Student: The target is mitochondrial cytochrome c oxidase assembly factor 4 homolog, from Neoptera: MLDFWRKEEPKQDEDEDPVTRLMKQTGCLELHHEVQYCIAERKDWRLCQEEVKKFRSCMDAYNAKRKESLK

The starting antibody Fv, numbered sequentially along each chain, is: VH: EVQLVESGGGLVQPKGSLKLSCATSGFTSSNDSMHWVRQAPGKDLEWVARIDNKAQNYATYYAASVKDRITISRDDSQSMLYLEMNSLRSEDTAMYYCVRENVRSFPGKTNFWGQGTTLTVSS VL: EIQMTQTTSSLSASLGDRVTISCRASQDIDNYLNWYQQQPDGAVKLLIYYAYMLRSGVPSRFSGSGSGTDYSLTITNLEQEDIATYFCQQRSEDPDTFGGGTKLEIK

Predicted complex (target, then binder):
């Protein structure tokens, strides 16, 4: 649960950003964080292409498995 | 709340010059790359130019179709983006949008568009 | 430069319908694909970034899918406000290029 404007511990019904919720479901949350960390350090997403490629590979694998399971 | 307001459009003679402006508010522009995108009547959107933020030394990039005829610039202290256009041609007739991209967010996540200003190059 | 193709230039559907708008890139764009809504008055809004990530504040009846060269925007439960032109854009390499748009009309 993420609520960036609150300094208290997040409440269960305080909503995460929808993208973070998706990332938890995919198992790619750590790689998504690595992209965010790189962007925070380098201050431009264009400088973080290695991290984005790793994240993409994770998401592509998740989506491929999901499509197979829905068949 | 992010707002972008383009101005400076109008009717211009061929080979003439014009400078478009974009006033931006809301979030600080220091995180943003700024773009100009245009759309000729009945045509596709066409990216025109980008200027990066201070951390990237305000690097500029131009579409091949307009290179050497236009200059993108910004003034962060006044929250302004500019597009200076020279040697105007009939194909430059279009709606011009300024677009603000927060590069410190996930790729593509934070793009804000103005309402546009129209440039017409007379025939 | 990367060419983006939306083969359907216009589409008519009924309120409540489900529609899918396709976009193809001339090469793999690594999911650097945005979808935009352009209103009849020219106003442009970002709907989806990175192929399938819904921008905050966009209704959940909008969704994106695809990878590599083939991408889709799906709109369910069509509403009157969805009358617009929908564009894809790649951001994989400069220049950022756009598809030709798909105009959605509601019968």
């Amino acid at each position: 649960m993420l609520d960036f404007w609150r300094k208290e511990e997040p409440k269960q019904d305080e909503d995460e950003d929808p993208v973070t919720r998706l990332m938890k479901q995919t198992g790619c949350l750590e790689l998504h964080h690595e992209v965010q960390y790189c962007i925070a350090e380098r201050k431009d997403w264009r400088l973080c292409q290695e991290e984005v490629k790793k994240f993409r590979s994770c998401m592509d694998a998740y989506n491929a498995k999901r499509k197979e399971s829905l068949k | 709340e992010v707002q972008l307001v383009e101005s400076g459009g109008g009717l211009v003679q061929p080979k003439g010059s014009l400078k478009l402006s974009c006033a931006t508010s809301g979030f600080t522009s220091s995180n943003d790359s700024m773009h100009w995108v245009r759309q000729a009547p009945g045509k596709d959107l066409e990216w025109v130019a980008r200027i990066d933020n201070k951390a990237q030394n305000y690097a500029t990039y131009y579409a091949a179709s307009v290179k050497d005829r236009i200059t993108i610039s910004r003034d962060d202290s006044q929250s302004m983006l500019y597009l200076e256009m020279n040697s105007l041609r009939s194909e430059d007739t279009a709606m011009y949008y300024c677009v603000r991209e927060n590069v410190r967010s996930f790729p593509g996540k934070t793009n804000f568009w103005g309402q546009g200003t129209t440039l017409t190059v007379s025939s | 430069e990367i060419q983006m193709t939306q083969t359907t230039s216009s589409l008519s559907a009924s309120l409540g319908d489900r529609v899918t708008i396709s976009c193809r890139a001339s090469q793999d764009i690594d999911n650097y694909l945005n979808w935009y809504q352009q209103q009849p008055d020219g106003a442009v809004k970002l709907l989806i970034y990175y192929a399938y990530m819904l921008r905050s504040g966009v209704p959940s009846r909008f969704s994106g899918s695809g990878s590599g060269t083939d991408y889709s925007l799906t709109i369910t439960n069509l509403e009157q406000e969805d009358i617009a032109t929908y564009f894809c854009q790649q951001r994989s390499e400069d220049p950022d290029t756009f598809g030709g748009g798909t105009k959605l009309e509601i019968k």

Where do they meet?

Tutor: Mostly on the target's helices, where V19, V35, W45, V52, F55 and M59 offer hydrophobic surface. Nearby are R46, R56 and a loop carrying K43 and D44. All structures and binding effects here are computed predictions, not measurements.

Student: The first design combines light-chain D30G, N31S and R55E. In CDR-L1, D30 forms a salt bridge with target R56 and N31 hydrogen-bonds to target D60. R55 has no stable contact.

Tutor: Together they are expected to enhance affinity, and this becomes the parent. G30 and S31 only graze target D60 and N63, and E55 stays clear. The binder shifts, bringing heavy-chain N53 and Q56 to target D44 and L47. That may offset the lost bonds, but no single edit can be credited.

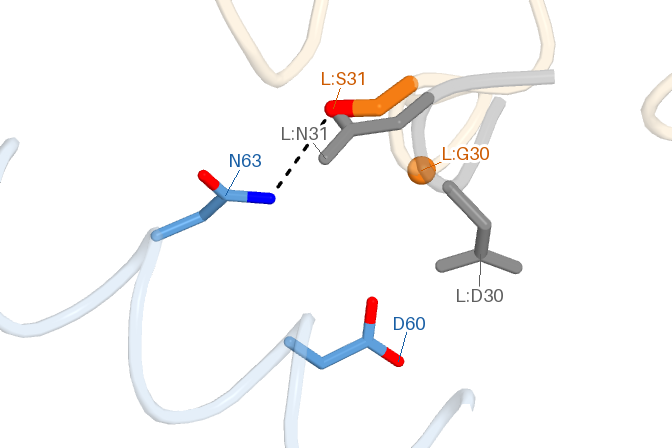
Light-chain D30G and N31S near target D60 and D60's helix neighbour N63, with the old binder overlaid on the new pose, old side chains gray, new ones orange and target residues blue. Only one of the repeated predictions is pictured each time, with dashes for its possible hydrogen bonds; the text goes by what most predictions agree on, which may be fewer bonds.

Student: What about heavy-chain S33T and N53L with light-chain Y32V? S33 brushes target R46, N53 hydrogen-bonds to target D44, and Y32 lies against and hydrogen-bonds to target R56.

Tutor: The set is predicted to be deleterious. The pose moves, T33 and L53 make only glancing contact, and V32 loses hold. Leucine and valine side chains cannot replace those hydrogen bonds, which may explain it.

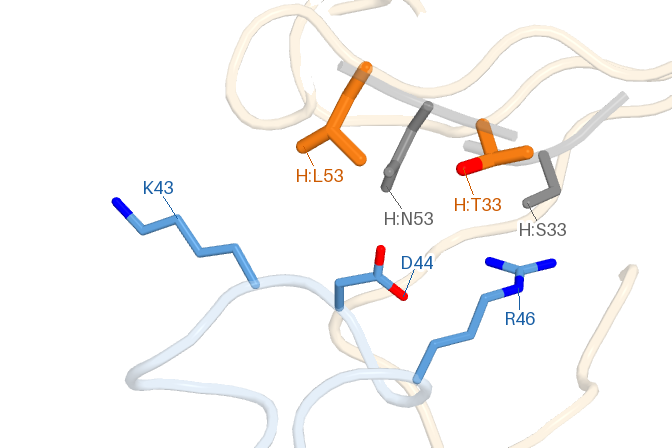
Heavy-chain N53L and S33T with target K43, D44 and R46.

Student: And heavy-chain V103I? This CDR-H3 valine rests against target D44 and W45, with a backbone-to-backbone hydrogen bond to W45.

Tutor: It is predicted to be neutral, so the parent stays. Isoleucine keeps the D44 contact and the backbone bond, which probably suits either of these similar side chains.

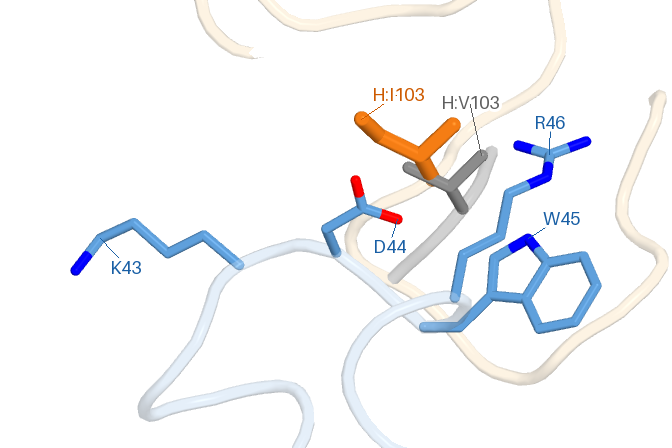
Heavy-chain V103I beside target K43, D44, W45 and R46.

Student: Light-chain Y50, in CDR-L2, leans on target F55 and M59. What does Y50M do?

Tutor: Affinity is expected to stay about level, and the edit is dropped. Methionine makes no lasting contact, so the tyrosine seems to contribute little in this parent.

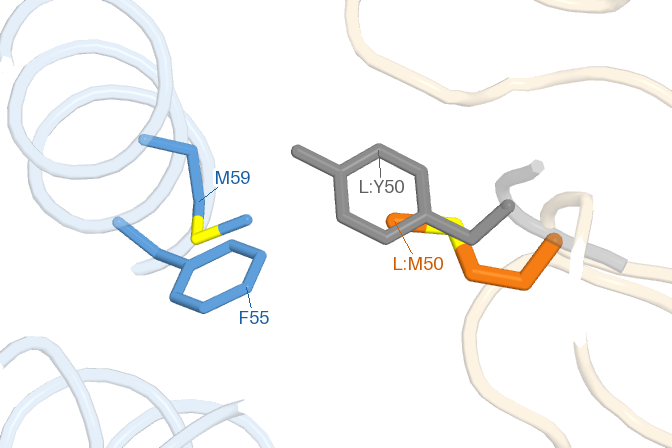
Light-chain Y50M with target F55 and M59.

Student: Light-chain R91, in CDR-L3, sits near target R46, positive beside positive. How does R91T fare?

Tutor: It is expected to reduce affinity, and no reliable complex emerges. Removing the like charge is apparently not enough; threonine may be too small for the space.

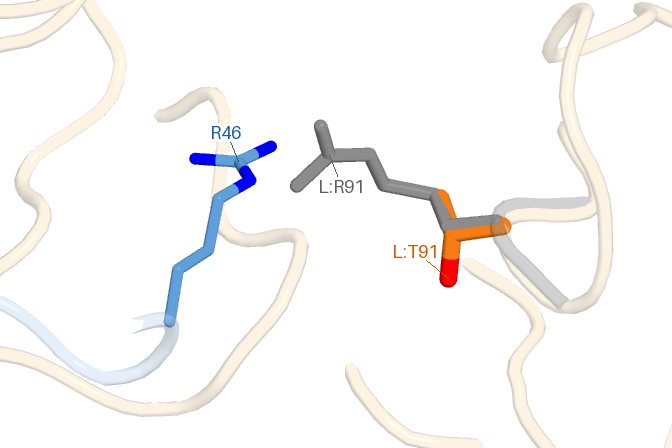
Light-chain R91T near target R46, overlaid on the parent's pose.

Student: Next are heavy-chain E101Y and F106L with light-chain Y32F. E101 hydrogen-bonds to target W45 and forms a salt bridge with R46. F106 contacts target V35, W45, V52 and F55, and Y32 bonds to target R56.

Tutor: This is predicted to be strongly deleterious, and the binder's placement becomes uncertain. A charge, an aromatic ring and a hydroxyl leave their positions at once, so any of them could matter.

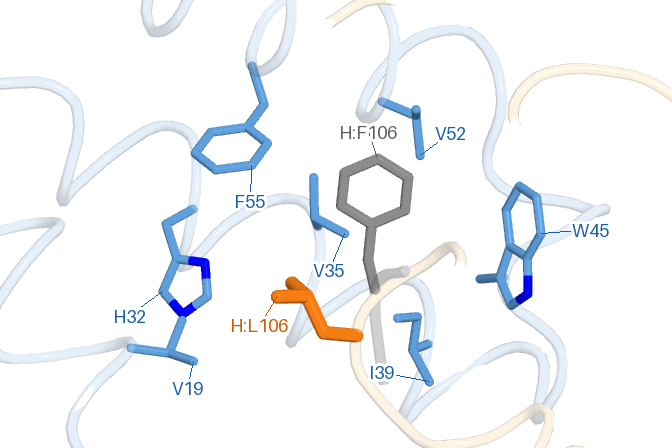
Heavy-chain F106L among target V19, H32, V35, I39, W45, V52 and F55.

Student: How about heavy-chain Q56W, R104S and S105W? Q56 touches target L47, R104 skims target I39 and K43, and S105 skims I39 and W45.

Tutor: They are expected to reduce affinity sharply, with no dependable pose. The tryptophans may crowd the interface, but the parent's light contacts here don't establish a cause.

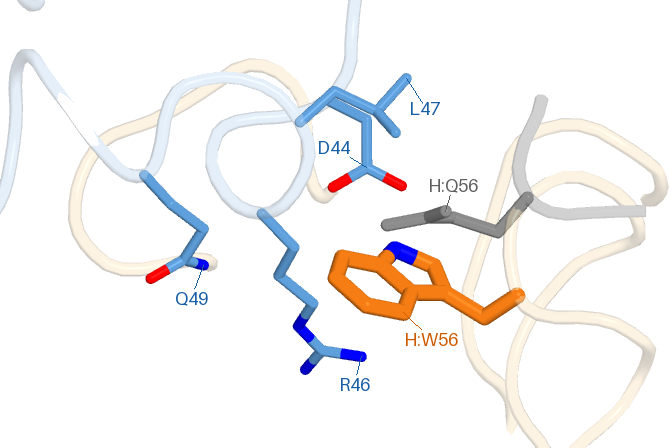
Heavy-chain Q56W with target D44, R46, L47 and Q49.

Student: Take heavy-chain E101T with light-chain Y32N and S92T. E101 engages target W45 and R46, Y32 holds target R56, and S92 just reaches R56.

Tutor: The prediction is strongly deleterious, again without a trustworthy pose. Both designs that replace heavy-chain E101 also replace light-chain Y32, so their roles cannot be separated.

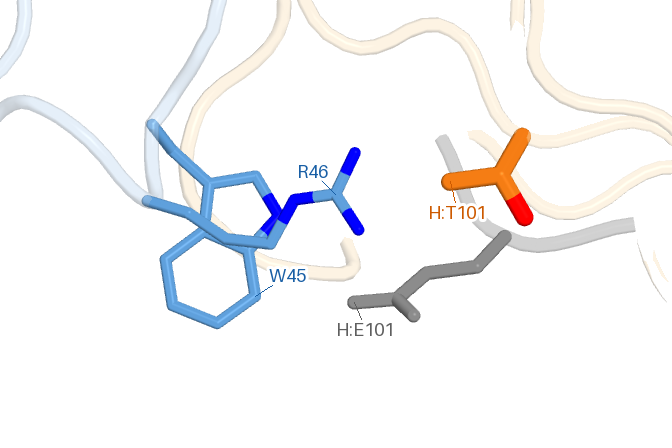
Heavy-chain E101T beside target W45 and R46.

Student: Heavy-chain G108 grazes target W45. What happens with G108E?

Tutor: It is predicted to be neutral and is not kept. The glutamate finds no steady partner. As the pose shifts, heavy-chain E101 loses its bond to target W45 while heavy-chain F106 gains a backbone bond to target H32, perhaps an even trade.

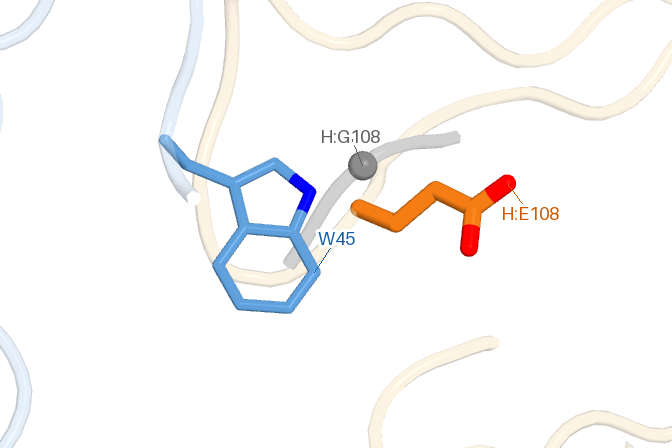
Heavy-chain G108E near target W45.

Student: What of light-chain R91F, replacing the arginine near target R46?

Tutor: This is expected to enhance affinity greatly, and it becomes the parent. F91 settles against target W45, as does heavy-chain P107, while heavy-chain F106 trades W45 and V52 for H32. Threonine also removes the charge yet fares worse, so the likely advantage is a large hydrophobic ring meeting the tryptophan.

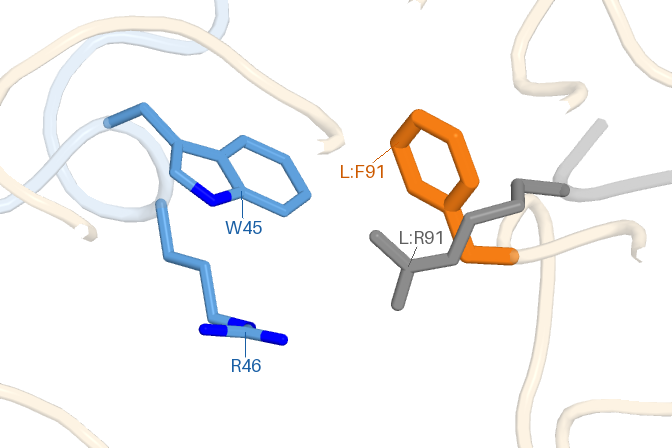
Light-chain R91F with target W45 and R46.

Student: Now heavy-chain N31D, V103I and T110S. V103 still contacts target D44 and W45, while N31 and T110 have no regular contact.

Tutor: The combination is predicted to be beneficial and is carried forward as the parent. I103 keeps the backbone bond to W45, and D31 and S110 remain off the target. Light-chain Y50 and Y52 gain contact with target V52 and F55, respectively. V103I alone is neutral in an earlier parent, and the contacts don't reveal which edit helps.

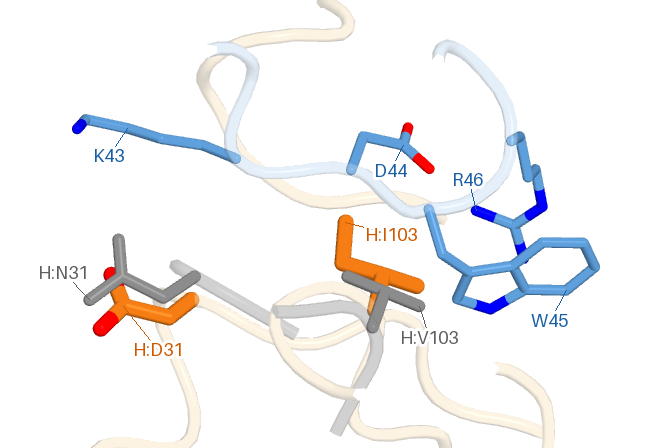
Heavy-chain V103I and N31D, shown with target K43, D44, W45 and R46.

Student: Heavy-chain F106 now nestles against target H32, V35 and F55. What about F106M?

Tutor: Expect reduced affinity, so the parent stands. Methionine retains H32 and V35 but misses F55, and the light-chain tyrosines lose their new contacts. A rigid ring probably fills this patch better than a flexible chain.

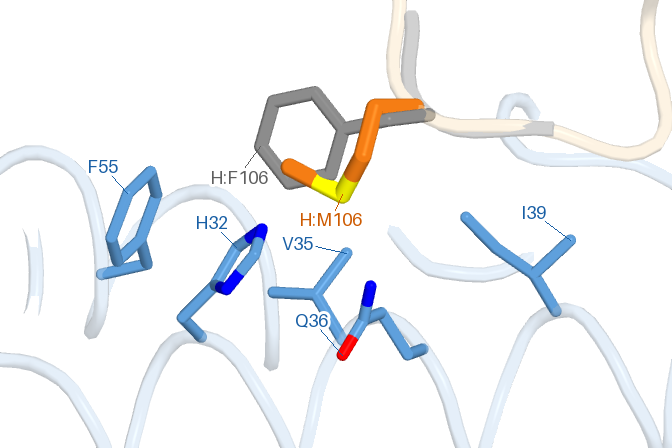
Heavy-chain F106M among target H32, V35, Q36, I39 and F55.

Student: And light-chain Y50L? Here Y50 touches target V52 and F55 and hydrogen-bonds to R56.

Tutor: That is predicted to be strongly deleterious. Leucine reaches F55 and R56 but loses V52 and the hydrogen bond, and nearby light-chain residues let go of target P18 and V19. Y50M is neutral in a parent where tyrosine lacks that bond, so its value may depend on the pose, or methionine may simply fit better than branched leucine.

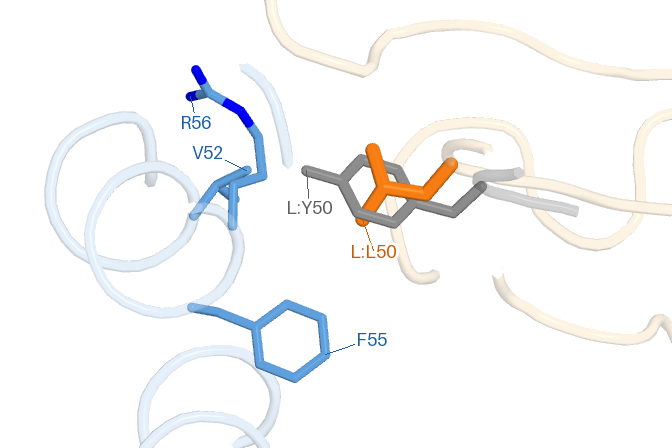
Light-chain Y50L with target V52, F55 and R56.

Student: Consider heavy-chain F106S with light-chain Y32F and Y49P. F106 covers target H32, V35 and F55. Y32 now lies against target W45 and V52 and hydrogen-bonds to Q49, while framework Y49 brushes target V19.

Tutor: Affinity is expected to fall steeply, and the complex cannot be placed reliably. Losing the ring at heavy-chain 106 or the hydroxyl at light-chain 32 could contribute, as could proline distorting the framework.

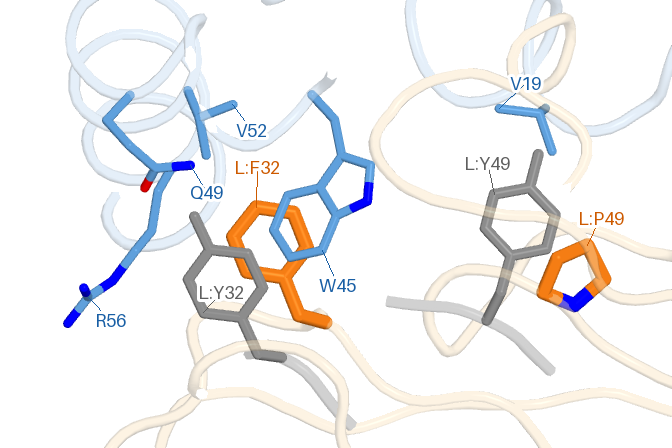
Light-chain Y32F and Y49P with target V19, W45, Q49, V52 and R56.

Student: What about heavy-chain I103V, F106I and P107E? I103 contacts target D44 and bonds to W45's backbone, F106 covers H32, V35 and F55, and P107 rests on W45.

Tutor: These are predicted to be strongly deleterious. V103 keeps its contacts, I106 exchanges target H32 for W45, and E107 touches target V19 and hydrogen-bonds to H32. The binder shifts, and light-chain Y32 loses W45 and Q49. A charge amid hydrophobic surface may be costly, though no edit is isolated.

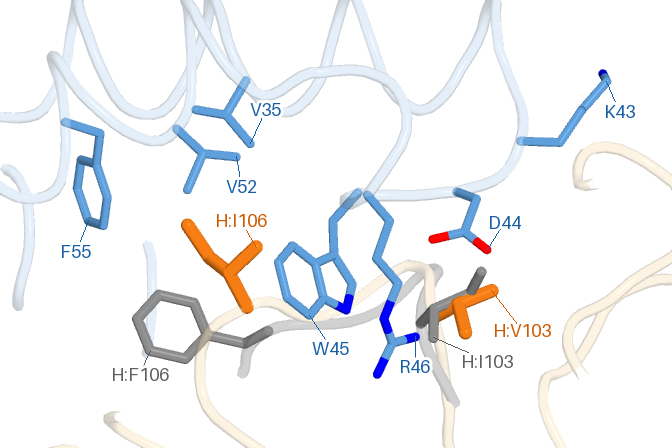
Heavy-chain F106I and I103V with target V35, K43, D44, W45, R46, V52 and F55, the old binder overlaid on the new pose.

Student: Which design is best overall?

Tutor: The one carrying light-chain D30G, N31S, R55E and R91F with heavy-chain N31D, V103I and T110S. Its interface is confidently modelled, and its predicted affinity is far better than the start's.

Its sequence is: VH: EVQLVESGGGLVQPKGSLKLSCATSGFTSSDDSMHWVRQAPGKDLEWVARIDNKAQNYATYYAASVKDRITISRDDSQSMLYLEMNSLRSEDTAMYYCVRENIRSFPGKSNFWGQGTTLTVSS VL: EIQMTQTTSSLSASLGDRVTISCRASQDIGSYLNWYQQQPDGAVKLLIYYAYMLESGVPSRFSGSGSGTDYSLTITNLEQEDIATYFCQQFSEDPDTFGGGTKLEIK

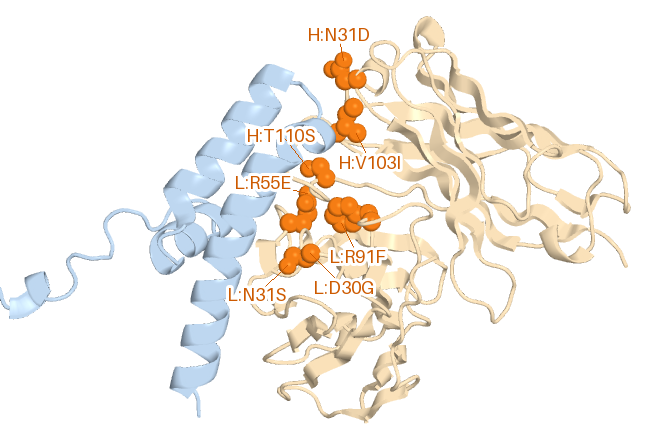
The final complex, with the target pale blue, the binder pale orange and side chains that differ from the start as orange spheres.

Student: So what does this target want from a binder?

Tutor: The predictions favor aromatic side chains against its hydrophobic surface. The clearest cases are phenylalanine at light-chain 91 for target W45, phenylalanine at heavy-chain 106 for target H32, V35 and F55, and, in the final pose, tyrosine at light-chain 50 for target V52, F55 and R56.

Heavy-chain 103 bonds to W45 through its backbone and accepts valine or isoleucine. Keeping light-chain Y32 and heavy-chain E101 and P107 looks prudent, though they change only alongside other edits.

The predictions disfavor threonine at light-chain 91, leucine at light-chain 50 and methionine at heavy-chain 106. Around W45 and F55, they favor keeping the surface well covered, since removing a like charge does not help by itself.